# Nanobody substitutions against an Apocrita acylphosphatase

## Starting design

The starting design was a 117-residue nanobody (VHH), modelled in complex with an acylphosphatase from Apocrita.

Nanobody sequence: EVQLVESGGGLVQPGGSLRLSCAASGGISSGDNMGWFRQAPGKEREFVAAIDLGDGNTAYADSVKGRFTISADNSKNTAYLQMNSLKPEDTAVYYCAKQNDYGDVDWGQGTLVTVSS

Target sequence: MQAVDDPLCREPLISVEFEVFGKVQGVYFPKYVKDICLQLKICGWVKNSKTGTILGKMQGPRALVDQMAQWLTSVGSPGSEIHHCEFTNWETVTKQQYQGFMIRF

Modelled complex:
């Protein structure tokens, strides 16, 4: 697909890793993350970690990544209780490195 | 509850090929992911490949990219792992996994793959 001229297409692409702490497993959290990221055209992955958190990585235009980060911090899936969220390994990337968004094992 | 049954393991020479199958007796849906993991003696179980049954997206461990291909036939409730250019380090018990929309994972009992002269 050819990209159209769009101000968001000219913004730096940002990559960030996230970890969401709280009562966040068993409440469809990864499905909500995947669905929202696909709608926003943010690529990456998300999973339930072995330590009871939600772990993932997302890449996209800064404005959209910031919007998703706010959702991860303040909203979450219905029934979740978010205690806090960490964002690490912020990078500018030249292209999105994942096709779509996938829930990982 | 879903029961996963792997098949297709065996003994193969280096450079050979095998195709693993994983039948999900409880059915699969477009919200599920299917995947393969492996565990060599004395090592932790490691991720090999996964496929999203809704959109067909795949993910692979770096060690198998270009050699292994995951696929699925939703009408047969079956996932496959085509393993080409096999190496002795691919020797392991291979486990099928199915992950639902909740993130819960069901595991099969495993099938042994041995790559040796």
């Amino acid at each position: 697909m050819q990209a159209v001229d769009d101000p968001l297409c000219r913004e730096p692409l940002i990559s960030v890793e996230f970890e969401v702490f709280g009562k966040v497993q068993g409440v469809y959290f990864p499905k909500y993350v995947k669905d929202i990221c696909l709608q926003l055209k943010i690529c990456g992955w998300v999973k339930n970690s072995k330590t009871g958190t939600i772990l993932g990585k997302m890449q996209g235009p800064r404005a959209l990544v910031d919007q998703m980060a706010q959702w991860l911090t303040s909203v979450g899936s219905p029934g979740s209780e978010i205690h806090h969220c960490e964002f690490t390994n912020w990078e500018t990337v030249t292209k999105q490195q994942y096709q779509g968004f996938m829930i990982r094992f | 509850e879903v029961q996963l049954v792997e098949s297709g393991g065996g003994l193969v020479q280096p450079g050979g090929s095998l195709r693993l199958s994983c039948a999900a007796s409880g059915g699969i849906s477009s919200g599920d992911n299917m995947g393969w993991f492996r565990q060599a003696p004395g090592k932790e179980r490691e991720f090999v490949a996964a496929i999203d049954l809704g959109d067909g997206n795949t993910a692979y461990a770096d060690s198998v990219k270009g050699r292994f291909t995951i696929s699925a036939d939703n009408s047969k409730n079956t996932a496959y792992l085509q393993m080409n250019s096999l190496k002795p380090e691919d020797t392991a018990v291979y486990y099928c996994a199915k992950q639902n929309d909740y993130g819960d994972v069901d595991w099969g009992q495993g099938t042994l793959v041995t790559v040796s002269s």

All structures and binding effects described here were computed, not observed in experiments. Numbering is sequential along each chain and follows no antibody scheme.

The nanobody gathered Asn33, Phe37, Ala50, Ala97, Gln99 and Val105 around the target's C-terminal Phe105. Its Asn33, Asn57 and Gln99 hydrogen-bonded to the target backbone at Ile103, Gln99 and Arg104, respectively. Binder Asp52 formed a salt bridge with target Lys34, while Asp101 and Tyr102 of CDR3 lay against target Tyr28.

Each design was built from, and compared with, the best one so far, called the reference. All substitutions were in the nanobody.

## Y102L

Tyr102 in CDR3 packed against target Tyr28 and hydrogen-bonded to it. With leucine in its place, predicted binding was greatly improved, and this design became the reference. Leu102 gave up the hydrogen bond but touched both Gly26 and Tyr28 of the target. A smaller, nonpolar side chain probably fitted this loop more closely, helped by the room that glycine leaves beside its backbone.

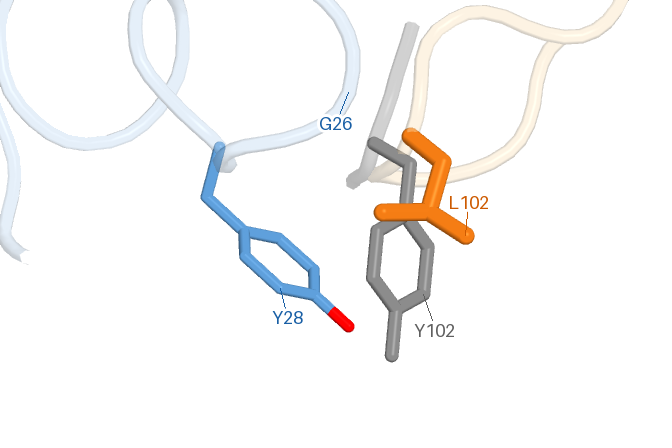
Y102L beside target Gly26 and Tyr28, with the old side chain gray, the new one orange and target residues blue. The close-ups each come from a single predicted structure, whose polar contacts are dashed; the text follows the consensus of the predictions, so the two can differ.

## N33K

Asn33 in CDR1 hydrogen-bonded to the backbone of target Ile103 and rested against target Phe105. Lysine here reduced predicted affinity sharply and was not kept. The complex could not be modelled with confidence, so the cause was uncertain. Lysine's flexible chain and small charged tip may have been a poor replacement for a flat polar group.

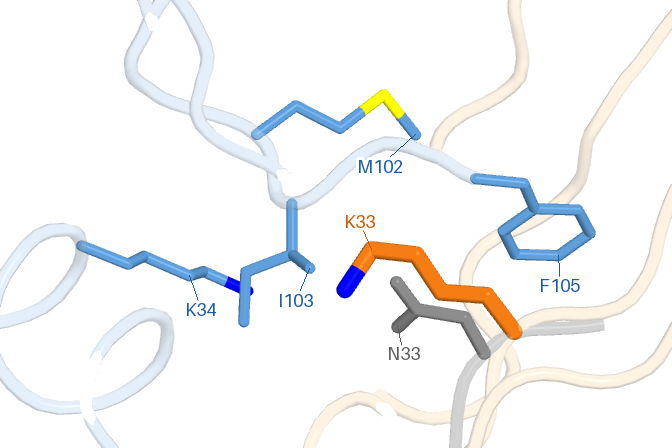
N33K near target Lys34, Met102, Ile103 and Phe105.

## D101N

Asp101 in CDR3 lay against target Tyr28 and, in the starting model, Lys31. Changing it to asparagine was expected to reduce affinity, so aspartate stayed. Asn101 still touched Tyr28. Because the two side chains are nearly the same shape, the likely loss was the negative charge near the target's lysine-bearing helix.

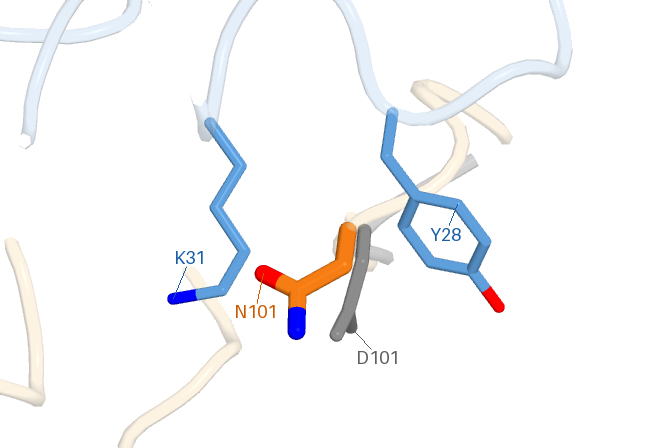
D101N with target Tyr28 and Lys31.

## N33W + M34F + L102Y

This design put aromatic residues at three binder positions: Asn33, which bonded to the backbone of target Ile103; Met34, which grazed target Phe105; and Leu102, which met target Gly26 and Tyr28. Predicted affinity decreased greatly, and the set was discarded. No reliable pose emerged. Reversing Y102L probably contributed, and the new rings may have crowded CDR1, but their separate effects could not be resolved.

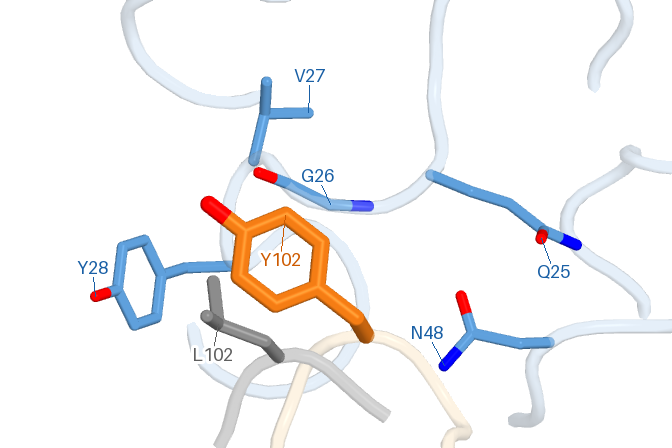
L102Y, with the variant laid onto the earlier pose, near target Gln25, Gly26, Val27, Tyr28 and Asn48.

## N57E

Asn57 in CDR2 hydrogen-bonded to the backbone of target Gln99. Predicted binding was reduced with glutamate, and the reference stood. Glu57 lost the bond and only brushed target Gln99, Gly100 and Met102. Glutamate is longer than asparagine and cannot donate a side-chain hydrogen bond, either of which could explain the mismatch.

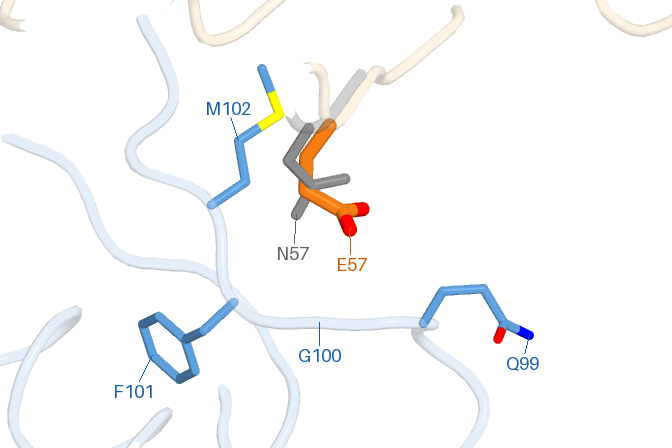
N57E alongside target Gln99, Gly100, Phe101 and Met102.

## Q99G

Binder Gln99 in CDR3 packed against target Phe105. Removing its side chain decreased predicted affinity, and glutamine was retained. Gly99 made only marginal contact with the ring. A hydrogen bond appeared between the backbone of binder Leu102 and target Asn48, but apparently did not make up for the lost packing and a looser loop.

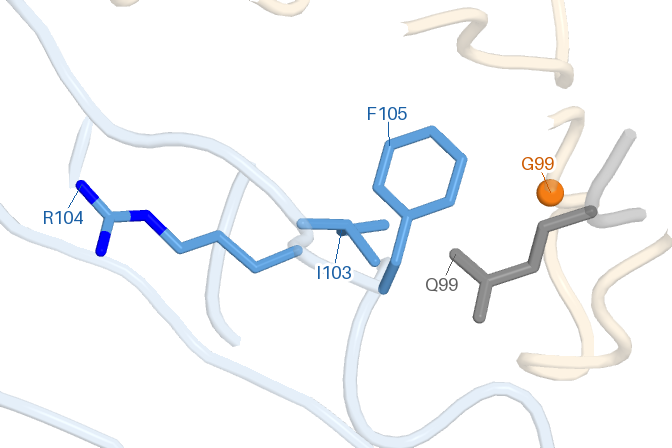
Q99G next to target Ile103, Arg104 and Phe105.

## L102V

Binder Leu102 touched target Gly26 and Tyr28. Shortening it to valine was expected to reduce affinity, so leucine remained. Val102 kept the Tyr28 contact but no longer reached Gly26. Together with the tyrosine result, this suggested that the position rewarded leucine's particular length and shape.

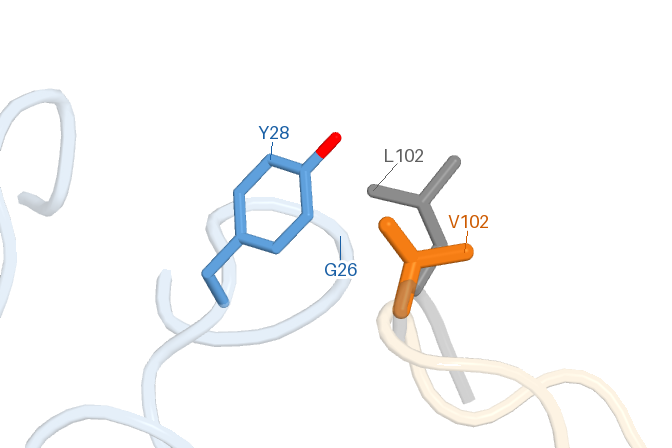
L102V with target Gly26 and Tyr28.

## G103D

Gly103 in CDR3 made only glancing contact with target Asn48. With aspartate here, predicted binding was reduced, and the substitution was dropped. Asp103 did pack against Asn48, but it gained no hydrogen bond or salt bridge. The cost of partly shielding an unpaired charge from water may have outweighed the added contact.

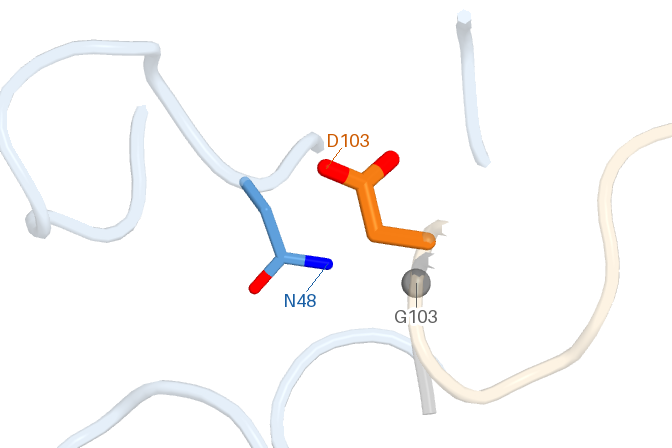
G103D beside target Asn48.

## G35L

Binder Gly35, at the end of CDR1, lay just within reach of target Phe105. Introducing leucine caused a large decrease in predicted affinity, and glycine was kept. The model gave no dependable arrangement of the two proteins. Leucine plausibly took up space that the target's ring needed.

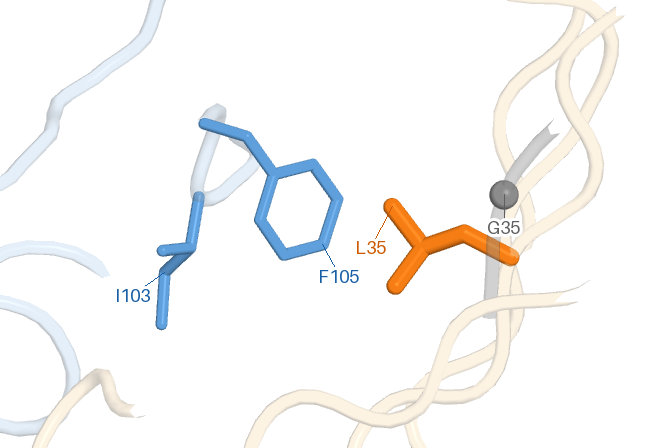
G35L near target Ile103 and Phe105.

## A97L

Ala97, at the base of CDR3, packed against target Phe105. Enlarging it to leucine reduced predicted binding, leaving the reference as it was. Leu97 still touched the ring, but binder Val105 lost its contact with it. The extra bulk seemed to displace a neighbor in an already filled pocket.

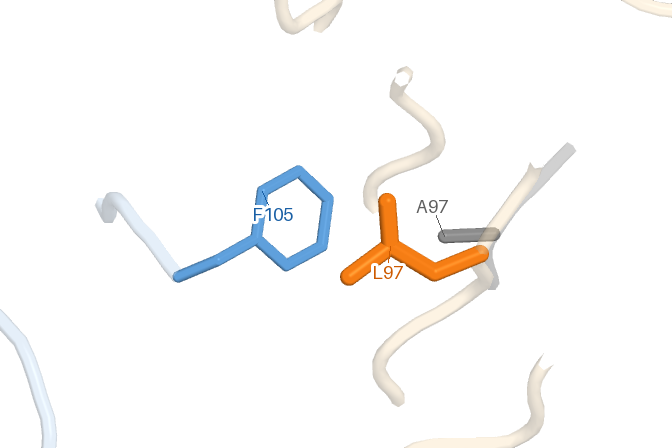
A97L against target Phe105.

## G103L

Binder Gly103, which skimmed target Asn48, was next replaced with leucine. This was expected to enhance affinity, and the design became the reference. Leu103 packed against target Pro30, Lys47, Asn48 and Ile103. Unlike aspartate, it could cover the nonpolar parts of this patch without burying a charge, which probably explained the gain.

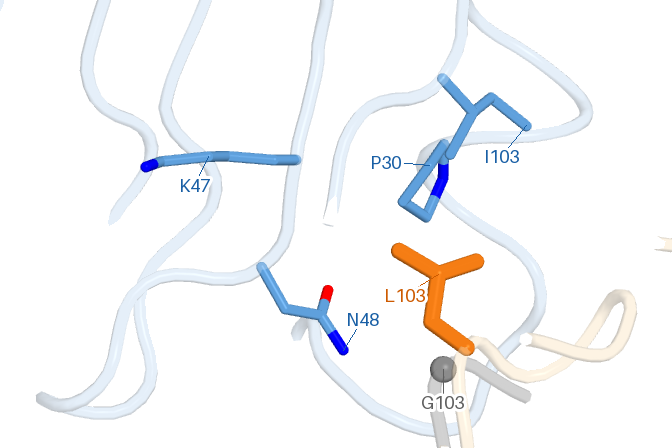
G103L among target Pro30, Lys47, Asn48 and Ile103.

## Q99E

In this reference, binder Gln99 touched target Phe105 and hydrogen-bonded to the backbone of target Arg104. Predicted affinity fell steeply with glutamate, which was not carried forward. The resulting pose was too uncertain to interpret. Glutamate keeps glutamine's shape, so the likely problems were the loss of a hydrogen-bond donor and a charge placed in a sheltered position.

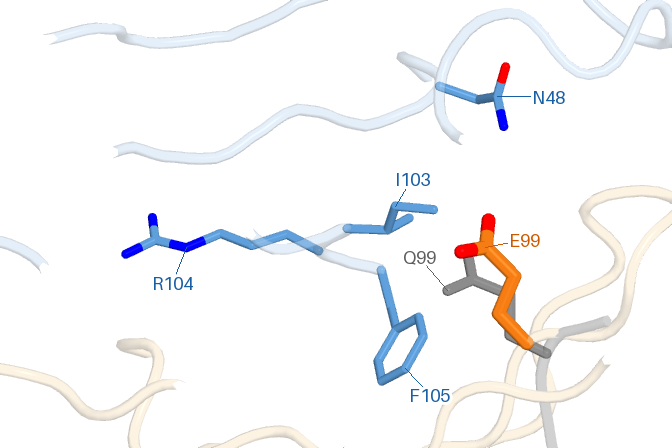
Q99E near target Asn48, Ile103, Arg104 and Phe105.

## N33R + L103G + V105E

Three binder residues changed together. Asn33 had bonded to the backbone of target Ile103 and touched Phe105, Leu103 had covered the patch around target Asn48, and Val105 in CDR3 had packed against target Phe105. Predicted binding was improved, and all three substitutions entered the reference.

Arg33 kept the earlier contacts and added packing against target Ile103, while Glu105 still touched the target's ring. Gly103 gave up most of leucine's contacts. Elsewhere, binder Asp101 regained target Lys31, and binder Gln99 lost its bond to target Arg104. Arginine's flat, hydrogen-bonding tip may have suited position 33 where lysine's did not, but the gain could not be assigned to any single substitution.

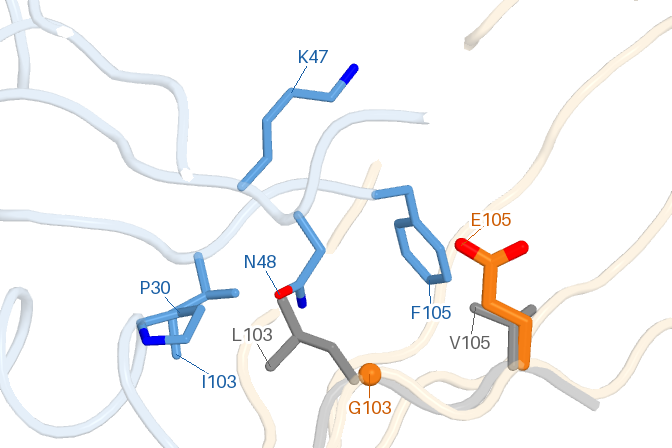
L103G and V105E with target Pro30, Lys47, Asn48, Ile103 and Phe105.

## A50V

Ala50 in CDR2 packed against target Phe105. Valine here increased predicted affinity and was adopted into the reference. Val50 reached target Met102 as well as Phe105, although binder Ala59 lost its contact with Met102. The two added methyl groups probably filled spare room between these hydrophobic target side chains.

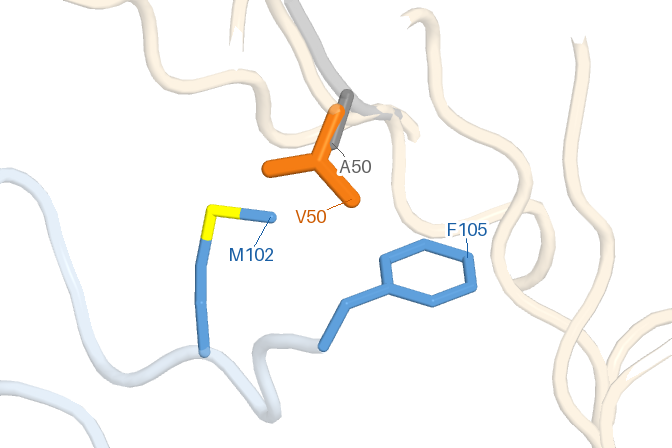
A50V with target Met102 and Phe105.

## D52F

Asp52 in CDR2 formed a salt bridge with target Lys34. Exchanging it for phenylalanine was expected to reduce affinity greatly, so aspartate stayed. The nanobody could no longer be placed with confidence. Phenylalanine cannot form that salt bridge, and its bulk may also have obstructed the approach to the helix.

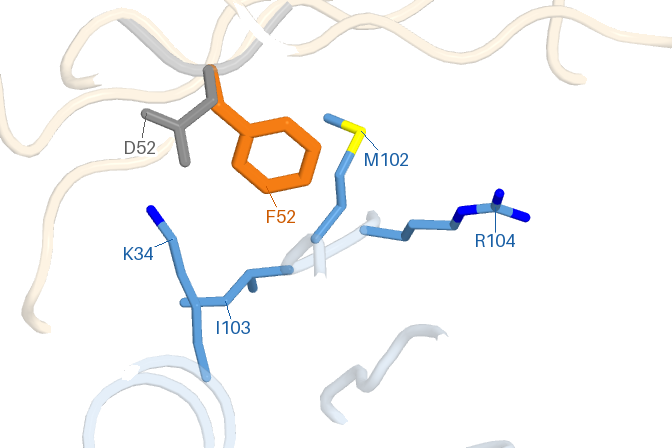
D52F, with the variant laid onto the earlier pose, near target Lys34, Met102, Ile103 and Arg104.

## E105I

Binder Glu105 packed against target Phe105. With isoleucine, predicted binding was strongly reduced, and glutamate was retained. Ile105 touched the same ring, so the contacts did not explain the loss. Glutamate may have offered favorable electrostatics with the basic target surface nearby, or simply suited a partly exposed position better.

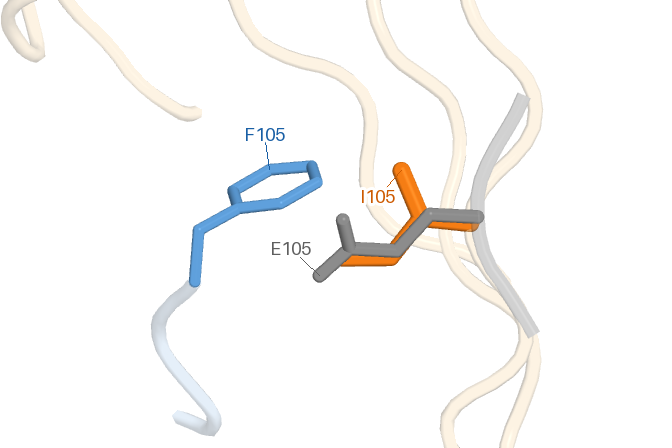
E105I beside target Phe105.

## Q99M

Binder Gln99, still resting against target Phe105, was changed to methionine. A large decrease in predicted affinity followed, and the reference was kept. Met99 preserved the ring contact, leaving no obvious structural cause. Alongside the glycine and glutamate results, this suggested that the neutral amide mattered, even though its bond to the target appeared in only some models.

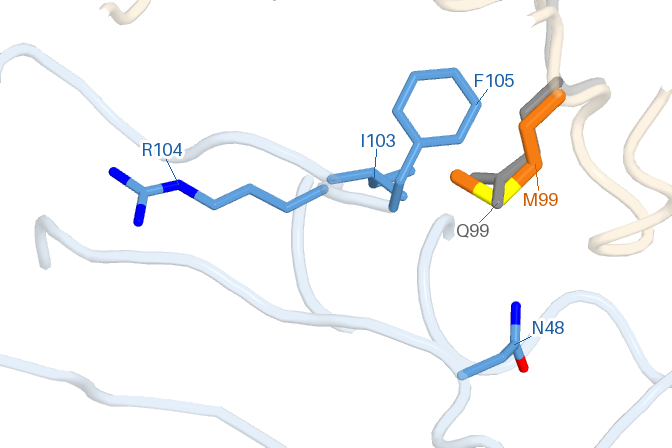
Q99M near target Asn48, Ile103, Arg104 and Phe105.

## R33L

Binder Arg33 packed against target Ile103 and Phe105. Leucine was expected to reduce affinity markedly and was not adopted. Leu33 touched both residues and target Arg104 too, but binder Asn57 lost its bond to the backbone of target Gln99, and binder Asp101 lost contact with target Lys31. Losing the polar group at position 33 may have shifted the whole nanobody, at a cost that local packing could not repay.

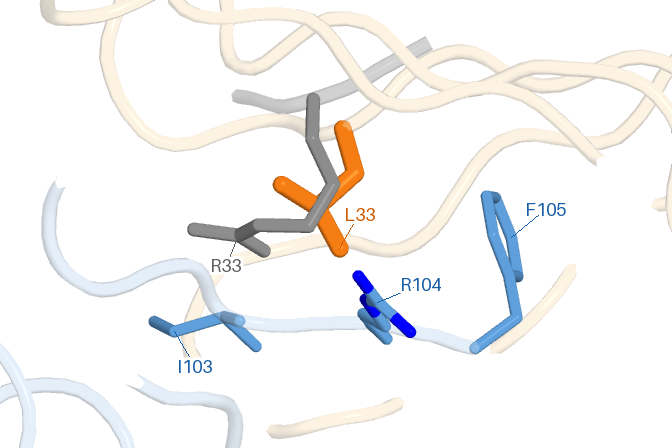
R33L with target Ile103, Arg104 and Phe105.

## Final design

The best design overall was the reference established by A50V, which differed from the start by N33R + A50V + Y102L + V105E.

Final sequence: EVQLVESGGGLVQPGGSLRLSCAASGGISSGDRMGWFRQAPGKEREFVAVIDLGDGNTAYADSVKGRFTISADNSKNTAYLQMNSLKPEDTAVYYCAKQNDLGDEDWGQGTLVTVSS

Its predicted binding was greatly improved over the starting design, and its interface was modelled with confidence. Binder Asp55 joined Asp52 in salt-bridging to target Lys34, and binder Asn57 touched target Met102 while keeping its backbone bond. Arg33 packed against the target, although its hydrogen bond was absent from this model.

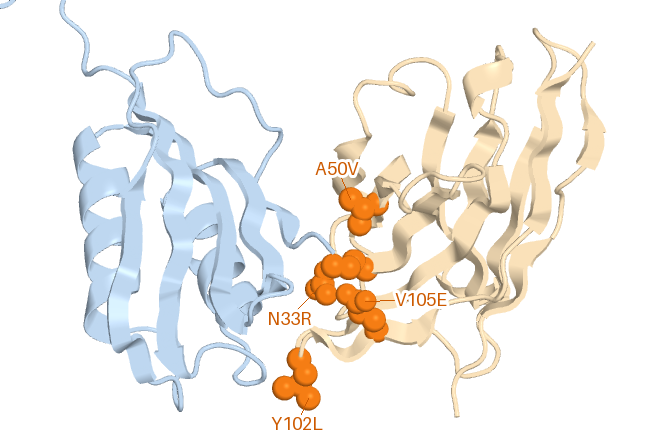
The final complex, with the target pale blue, the binder pale orange and side chains that differ from the start as orange spheres.

## What the predictions favored

The predictions favored a close-fitting pocket for target Phe105, lined by binder Arg33, Phe37, Val50, Ala97, Gln99 and Glu105. Positions 35 and 97 did better small, whereas position 50 had room for valine. Parts of the lining preferred polar residues: arginine or asparagine at 33, glutamine at 99 and glutamate at 105.

Around the pocket, the models favored aspartate at binder positions 52 and 101, near target Lys34 and Lys31, and asparagine at 57 for the backbone of target Gln99. Leucine was the best residue tried at 102, against target Gly26 and Tyr28. Leucine also helped at 103, but was never tested alongside Arg33 and Glu105.

The changes to avoid, by these predictions, were bulk at 35 or 97, lysine at 33, acids at 57, 99 or 103, and loss of the aspartates facing the target's lysines. Hydrophobic replacements at 33, 99 and 105 were also strongly disfavored, even when they kept their contact with target Phe105.